The target is a proteasome activator subunit 4-like protein from a flowering plant, possibly just one domain of it. Its site combines helices and loops, with lysines and arginines lying beside aromatic side chains. The binder is a nanobody, numbered sequentially along its chain rather than by an antibody convention.

Target sequence: MHLYNAWLPPPVAEETKKEKDSFRTVLNSVKNSYKPDDPDSVYSTLKWISVLELFIKAKSELYLEDVAELVQFGIELFNISQNKLYAQVRWGNLLVRVLNKYRKKLAFKVQWRPLYDTLIHTHFTRNTGPEGWRLRQRHFQTITSLVRSCRRFFPAGSALEIWNEFW

Starting nanobody: QVQLQESGGGLVQAGGSLRLSCAASGTTYTPNLMGWYRQAPGKEREFVAAIDYDGEADYADSVKGRFTISRDNAKNTVYLQMNSLKPEDTAVYYCAVLIPVRGSGVLENYWGQGTQVTVSS

In silico complex, binder last:
């Protein structure tokens, strides 16, 4: 007896396709929220993070091209948000979740160098501002997690600590 | 200059097997990641399989259980053993590597020219 399945709609394959199509619609909305000539518009993208997380948390996989596009866009927004710590925290944490789920499937679909360069700059040379210590602690945690999630796409060995690439 | 050369493509009957190879030359570095993508006419290039330096592999759902990726680090070569081939597997197969750029400490993507695989019914 399957009480929960007695009222369910069409087969899982059809629901998975609808979910994948809905993700594309949300991704388009996220990209439309950002105005390239107004970097502060990154704050307008943050309202979509929770919705994107729901799609990533689902058991089914999304179209890999759409996921790669999300990652590449997220790297772009992360990189332009160097003085917007909260935006970096939000986009950074989303990137961690996506990278942990899709692993090597994304390796050849994403340009990793922009993220690598930003993480090096942020980790070793970033300027500290007057932001509250709690946000700065969350930001450090986000950077650390992102480095761990990306290490296979970076030079061999330990992630950023071996990026002292001149040894 | 890093160069990738695929081989092993061809025409095969459904249910048959092919083994693709891709050798990376023009570098002394061992690639961190090596992998395969494919592109059927009128479709976007899609992920098939990738294998890291430690031998851990990921596969597309459509090929799991039928395809096996492996690598030989001494030869900087990646292999794709394709079994139980279906007409849907017909595509140009591209090799890809993620490999260190000399002097920079970062990894770059390189792509092969592709090899045709045609599976007839």
């Amino acid at each position: 007896m399957h009480l929960y399945n007695a009222w369910l709609p069409p087969p899982v394959a059809e629901e998975t396709k609808k979910e994948k199509d809905s993700f594309r619609t949300v991704l388009n909305s996220v990209k439309n929220s950002y105005k390239p000539d107004d970097p502060d518009s990154v704050y307008s993208t943050l309202k979509w993070i929770s919705v994107l997380e729901l799609f990533i948390k689902a058991k089914s996989e999304l179209y890999l091209e759409d996921v790669a596009e999300l990652v590449q866009f997220g790297i772009e927004l992360f990189n332009i948000s160097q003085n917007k710590l909260y935006a970096q925290v939000r986009w950074g944490n989303l990137l961690v979740r996506v990278l942990n789920k899709y692993r090597k499937k994304l390796a050849f679909k994403v340009q990793w160098r922009p993220l690598y360069d930003t993480l090096i700059h942020t980790h070793f040379t970033r300027n500290t501002g007057p932001e509250g210590w709690r946000l700065r602690q969350r930001h450090f945690q986000t950077i650390t997690s992102l480095v761990r999630s990306c290490r296979r796409f970076f030079p061999a060995g330990s992630a950023l600590e071996i990026w002292n690439e001149f040894w | 200059q890093v160069q990738l050369q695929e081989s092993g493509g061809g025409l095969v009957q459904a249910g048959g097997s092919l083994r693709l190879s891709c050798a990376a030359s023009g570098t002394t570095y061992t690639p961190n990641l090596m992998g395969w993508y494919r592109q059927a006419p009128g479709k976007e290039r899609e992920f098939v399989a990738a294998i890291d330096y430690d031998g851990e592999a990921d596969y597309a759902d459509s090929v799991k259980g039928r395809f096996t990726i492996s690598r030989d680090n001494a030869k900087n070569t990646v292999y794709l053993q394709m079994n139980s081939l279906k007409p849907e597997d017909t595509a140009v197969y591209y090799c890809a590597v993620l490999i260190p750029v000399r002097g920079s400490g970062v990894l770059e993507n390189y792509w092969g020219q592709g090899t045709q695989v045609t599976v007839s019914s």

Every structure and binding effect here is a computed estimate, and none has been measured. Each design modifies the parent sequence, meaning the best one so far.

## Design 1: positions 34, 56 and 107

What happens with M to V at position 34, E to W at position 56 and L to F at position 107? The binder's M34 (CDR1) grazes target F108, E56 (CDR2) forms a salt bridge with target R103, and L107 (CDR3) rests against target F153, F154 and P155.

Prediction: Predicted affinity is much lower, and no reliable binding pose emerges. Losing the salt bridge or crowding the space around position 107 could each be responsible.

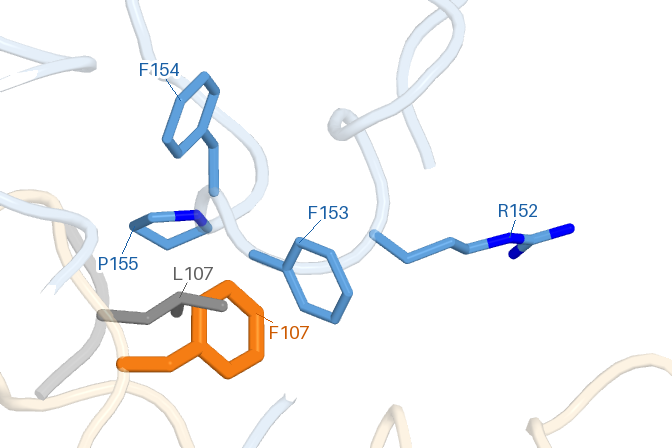
L to F at position 107 near target R152, F153, F154 and P155, with the old side chain gray, the new one orange and the target's residues blue. Throughout, dashed lines are the polar contacts of just the one model drawn; a bond that most other predictions lack is treated as absent in the text.

## Design 2: positions 98 and 105

How does CDR3 respond to L to Y at position 98 and G to S at position 105? L98 lies against target F108, while G105 only brushes target Y116 and P155.

Prediction: This design is expected to be a far weaker binder, with no dependable placement on the target. Tyrosine may be too large beside F108, though the serine could also contribute.

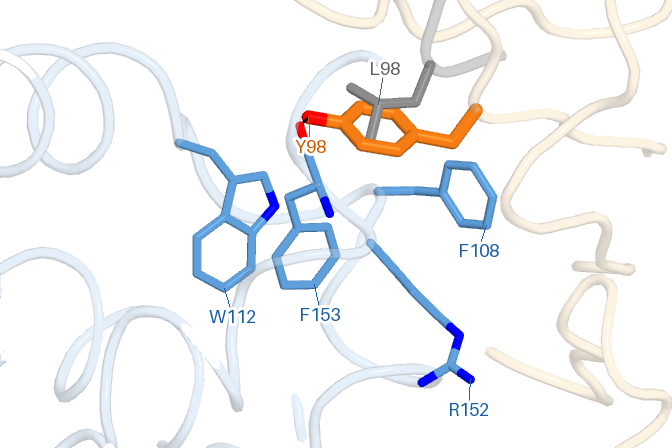
L to Y at position 98, with target F108, W112, R152 and F153.

## Design 3: positions 35, 56 and 104

What about G to L at position 35, E to Y at position 56 and S to N at position 104? G35 in CDR1 lightly touches target F108, E56 pairs with target R103, and S104 in CDR3 skims target R113.

Prediction: The trio comes out far behind in the prediction, and its pose is uncertain. An aromatic again replaces the acid at 56, but the bulk added at 35 is just as plausible a cause.

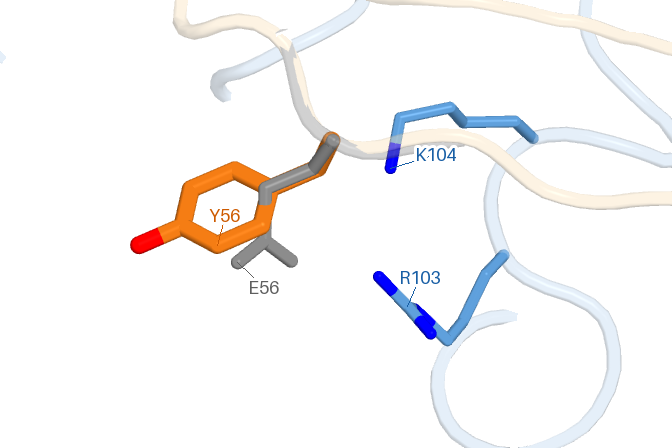
E to Y at position 56, overlaid on the parent's pose, with target R103 and K104.

## Design 4: positions 51 and 96

What follows from I to F at position 51 and A to S at position 96? I51 in CDR2 has marginal contact with target K104, and A96 in CDR3 sits against target F108.

Prediction: The pair is expected to hurt badly, leaving no trustworthy complex. A hydroxyl may suit the F108 ring poorly, or the larger residue at 51 may disturb the nanobody's own packing.

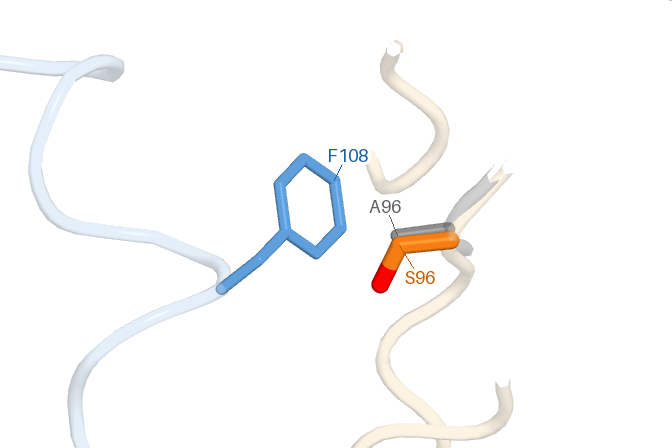
A to S at position 96, overlaid on the parent's pose, beside target F108.

## Design 5: positions 57, 97 and 105

What do A to P at position 57, V to S at position 97 and G to P at position 105 do? A57 in CDR2 has no consistent target contact. In CDR3, V97 grazes target F108 and G105 brushes target Y116 and P155.

Prediction: This design is predicted to bind more tightly and becomes the parent sequence. P105 nestles against target R113 and Y116, while P57 and S97 only skim K104 and F108, respectively. Binder D58 gains a salt bridge to target K104 and V106 reaches target F154, although L33 loses target F153. Proline plausibly adds nonpolar surface and stiffens the loop, but no substitution can take the credit alone.

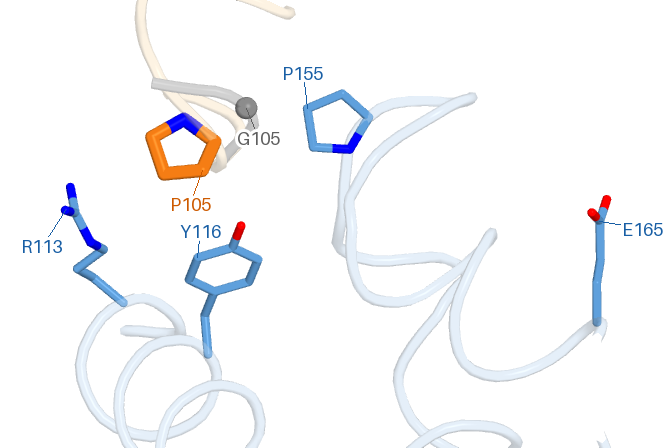
G to P at position 105, with target R113, Y116, P155 and E165.

## Design 6: positions 58, 98 and 107

How do D to E at position 58, L to I at position 98 and L to V at position 107 fare? D58 in CDR2 forms salt bridges with target R103 and K104 and hydrogen-bonds to the K104 backbone. L98 contacts target A107 and F108, and L107 covers target F153 through P155.

Prediction: Predicted affinity is lower. I98 and V107 keep the same partners. E58 retains the backbone bond and touches target K105, but loses both salt bridges, suggesting that the acid's length matters. Some contacts form elsewhere, while binder F47, P105 and V106 lose target L64, R113 and F154, respectively.

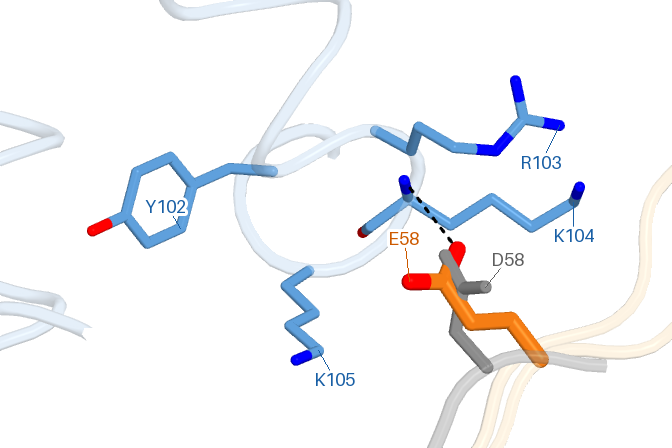
D to E at position 58, with target Y102, R103, K104 and K105.

## Design 7: positions 32 and 106

What is the effect of N to I at position 32 and V to Y at position 106? N32 in CDR1 hydrogen-bonds to the backbone of target F154, and V106 in CDR3 fits against target R113, Y116 and F154.

Prediction: The design is predicted to bind far more weakly, without a credible pose. Isoleucine's side chain cannot make that hydrogen bond, and tyrosine may overfill the valine's space.

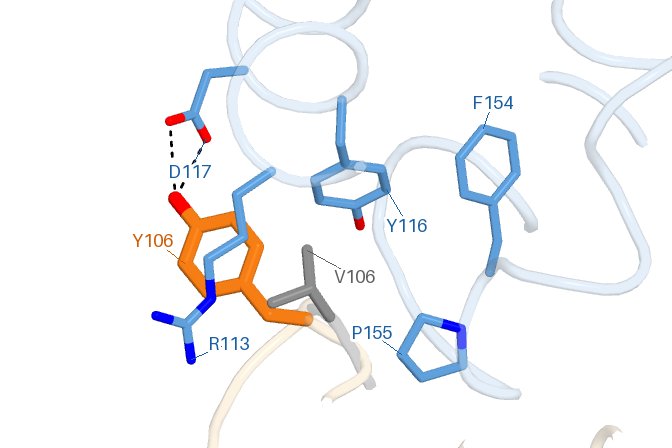
V to Y at position 106, with target R113, Y116, D117, F154 and P155.

## Design 8: positions 52 and 97

Where do D to N at position 52 and S to P at position 97 lead? D52 in CDR2 lies against target K104 and forms a salt bridge with it. S97 just touches target F108.

Prediction: This one falls far behind in the prediction, with no well-defined complex. Asparagine keeps the shape but drops the charge, and proline could distort the base of CDR3.

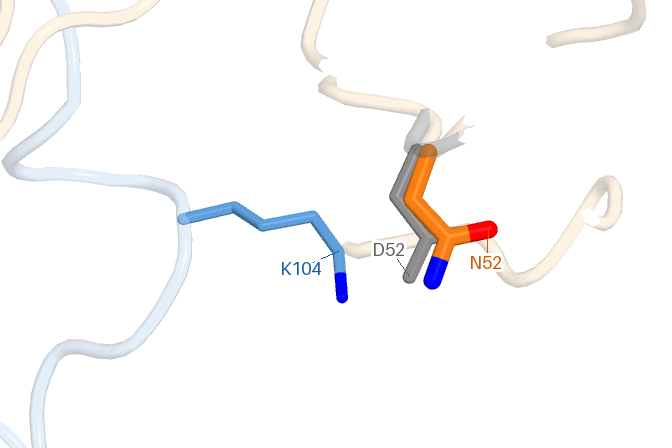
D to N at position 52, overlaid on the parent's pose, beside target K104.

## Design 9: positions 32, 96 and 97

What comes of N to M at position 32, A to F at position 96 and S to W at position 97? N32 bonds to the backbone of target F154, A96 meets target F108, and S97 grazes the same ring.

Prediction: A much weaker binder is expected, and its placement is unresolved. Two adjacent aromatics may crowd F108, and position 32 again gives up its hydrogen-bonding amide.

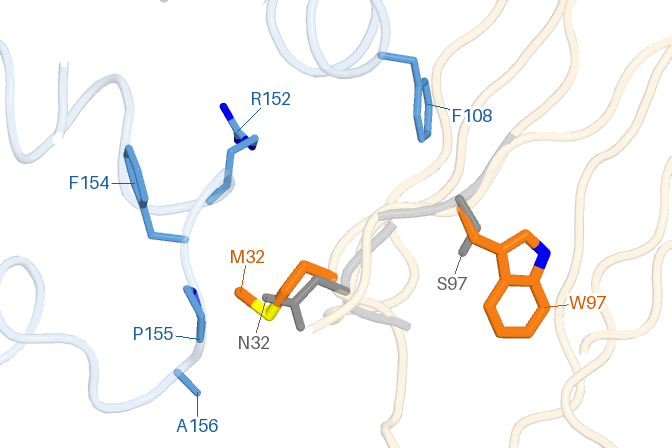
N to M at position 32 and S to W at position 97, overlaid on the parent's pose, with target F108, R152, F154, P155 and A156.

## Design 10: positions 53 and 56

How does CDR2 take Y to W at position 53 and E to D at position 56? Y53 has no lasting target contact, and in the current parent sequence E56 only brushes target K104.

Prediction: Predicted affinity is higher, so both substitutions are carried forward. D56 forms salt bridges with target R103 and K104, and its backbone hydrogen-bonds to K104. W53 makes no steady contact, and binder L33 loses target F108. The shorter acid probably places its charge better, although an indirect effect of the tryptophan remains possible.

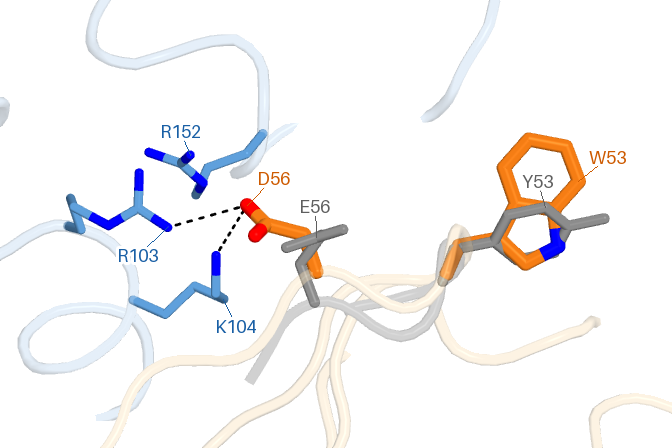
E to D at position 56 and Y to W at position 53, with target R103, K104 and R152.

## Design 11: position 96

What does A to R at position 96 do alone? The alanine's methyl group rests against target F108.

Prediction: The substitution is expected to hurt. R96 still contacts F108 and adds a hydrogen bond to its backbone, and binder L33 regains target F153. However, binder N109 and W111 no longer lie against F108, and Y37 loses its bond to the backbone of target K105. The long side chain seems to displace its neighbours.

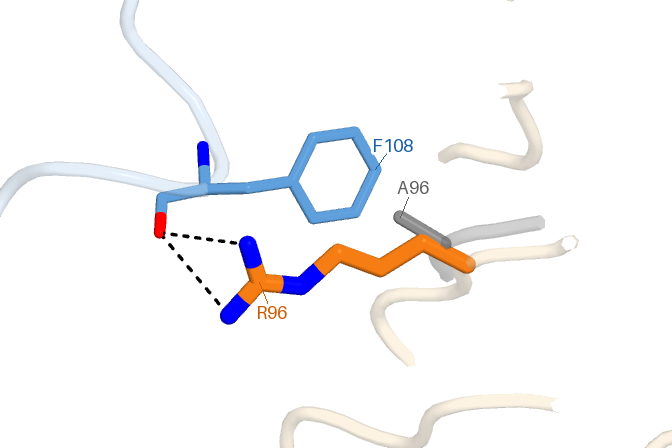
A to R at position 96, beside target F108.

## Design 12: positions 56, 58 and 105

What happens with D to T at position 56, D to M at position 58 and P to R at position 105? Both aspartates pair with target R103 and K104, and P105 leans on target R113 and Y116.

Prediction: Predicted affinity is far lower, and no convincing pose remains. Removing two acids and placing an arginine near R113 probably works against this positively charged surface.

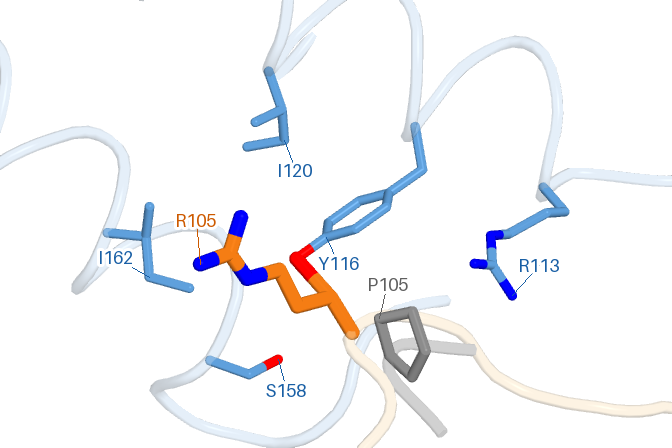
P to R at position 105, with target R113, Y116, I120, S158 and I162.

## Design 13: positions 50, 98 and 107

What about A to T at position 50, L to I at position 98 and L to N at position 107? A50 in CDR2 touches target K104, L98 meets target A107 and F108, and L107 covers target F153 through P155.

Prediction: The combination comes out far behind in the prediction and cannot be placed reliably. A polar amide looks ill suited to two phenylalanines and a proline, though the other substitutions may share the blame.

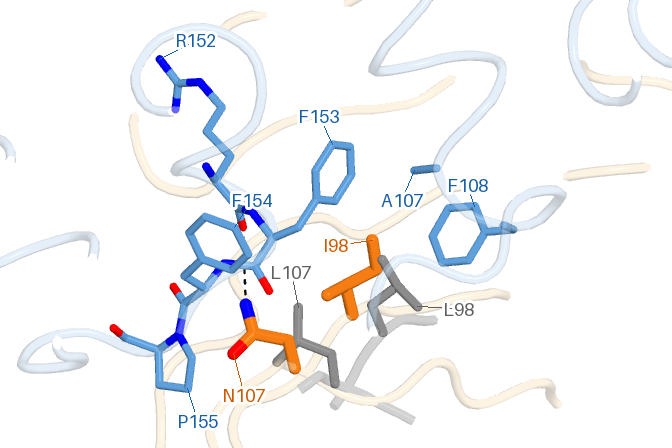
L to N at position 107 and L to I at position 98, with target A107, F108, R152, F153, F154 and P155.

## Design 14: positions 56, 58 and 98

How do D to E at position 56, D to P at position 58 and L to P at position 98 play out? The aspartates hold target R103 and K104, while L98 sits against target A107 and F108.

Prediction: This design is expected to be a much weaker binder, with an uncertain pose. It undoes the shortening at 56, removes the charge at 58 and adds two prolines that may strain the backbone.

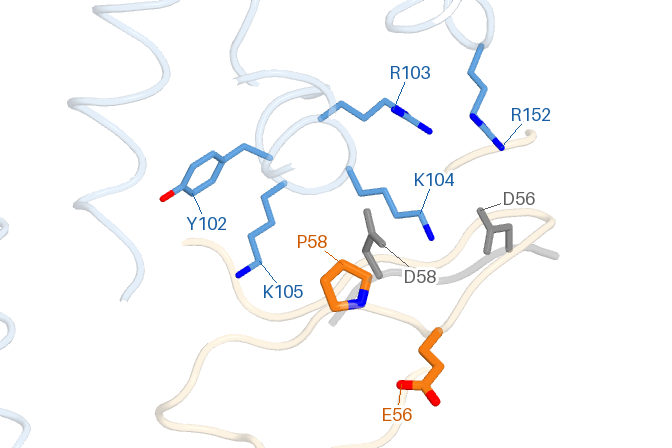
D to P at position 58 and D to E at position 56, with target Y102, R103, K104, K105 and R152.

## Design 15: positions 58 and 98

What follows from D to A at position 58 and L to W at position 98? D58 bridges to target R103 and K104, and L98 touches target A107 and F108.

Prediction: Together they are predicted to bind much more weakly, and no clear complex forms. Alanine cannot make salt bridges, and tryptophan may not fit the leucine's space.

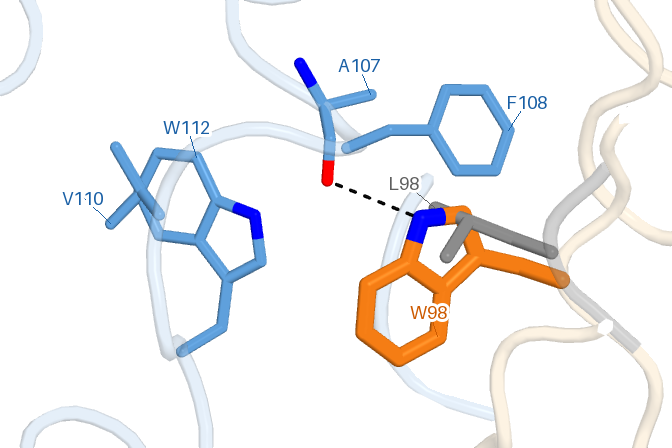
L to W at position 98, with target A107, F108, V110 and W112.

## Design 16: position 35

What does G to D at position 35 do alone? This glycine makes only slight contact with target F108.

Prediction: Predicted affinity is much lower, with no reliable pose. Leucine here also belonged to a design that fell far behind, so there may be little room for a side chain. Burying a charge beside F108 would add to the cost.

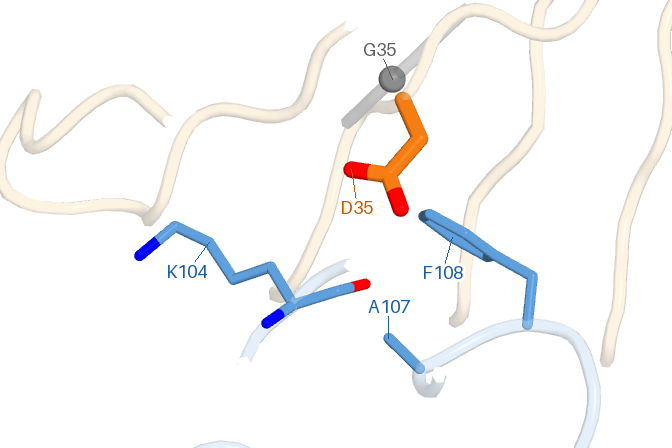
G to D at position 35, overlaid on the parent's pose, with target K104, A107 and F108.

## Design 17: position 33

What is the effect of L to I at position 33? In the current parent sequence, this CDR1 leucine rests only against target K104.

Prediction: The substitution is expected to help, and it is kept. I33 contacts target K104, A107, F108, R152 and F153. Binder Y37 and N109 lose hydrogen bonds to the target's backbone, but the broader packing appears to outweigh that. The two residues are the same size, so branching closer to the backbone probably gives the better fit.

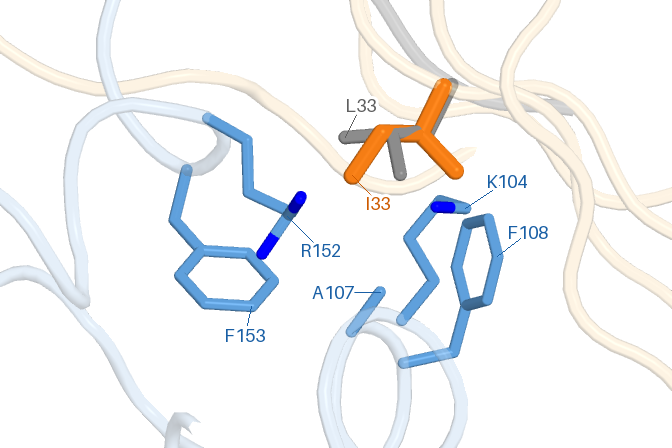
L to I at position 33, with target K104, A107, F108, R152 and F153.

## What this target wants

Design 17 is the best overall. It comes out far ahead of the starting nanobody in the prediction, with a confidently modelled interface, and carries I33, W53, D56, P57, S97 and P105.

Final nanobody: QVQLQESGGGLVQAGGSLRLSCAASGTTYTPNIMGWYRQAPGKEREFVAAIDWDGDPDYADSVKGRFTISRDNAKNTVYLQMNSLKPEDTAVYYCASLIPVRGSPVLENYWGQGTQVTVSS

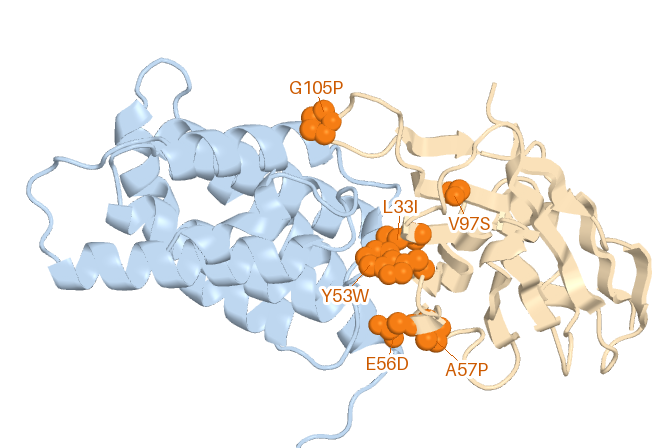
The whole final complex, with the target pale blue, the binder pale orange and the side chains that differ from the start as orange spheres.

The predictions favor short acids in CDR2. Binder D56 and D58 pair with target R103 and K104, while D52 pairs with K104 and R152. Glutamate appears less suitable at 56 and 58, and every design that removes one of these charges falls far behind, though always alongside other substitutions.

They also favor closely fitted nonpolar surface. Binder I33, A96 and L98 surround target F108 together with framework Y37 and W111, and F47 meets target L64 and K105. P105 and V106 cover target R113 and Y116, and L107 covers F153 through P155. At the edge, binder N32 supplies hydrogen bonds to the backbone of target R152 and F154.

The clearest things to avoid are aspartate at 35 and arginine at 96, each tested alone, which argues for keeping both positions small. Combined substitutions also caution against aromatics at 98, 106 and 107, a polar residue at 107, and losing the amide at 32. Overall, the predictions favor short acids against the basic residues and compact hydrophobic side chains against the rings.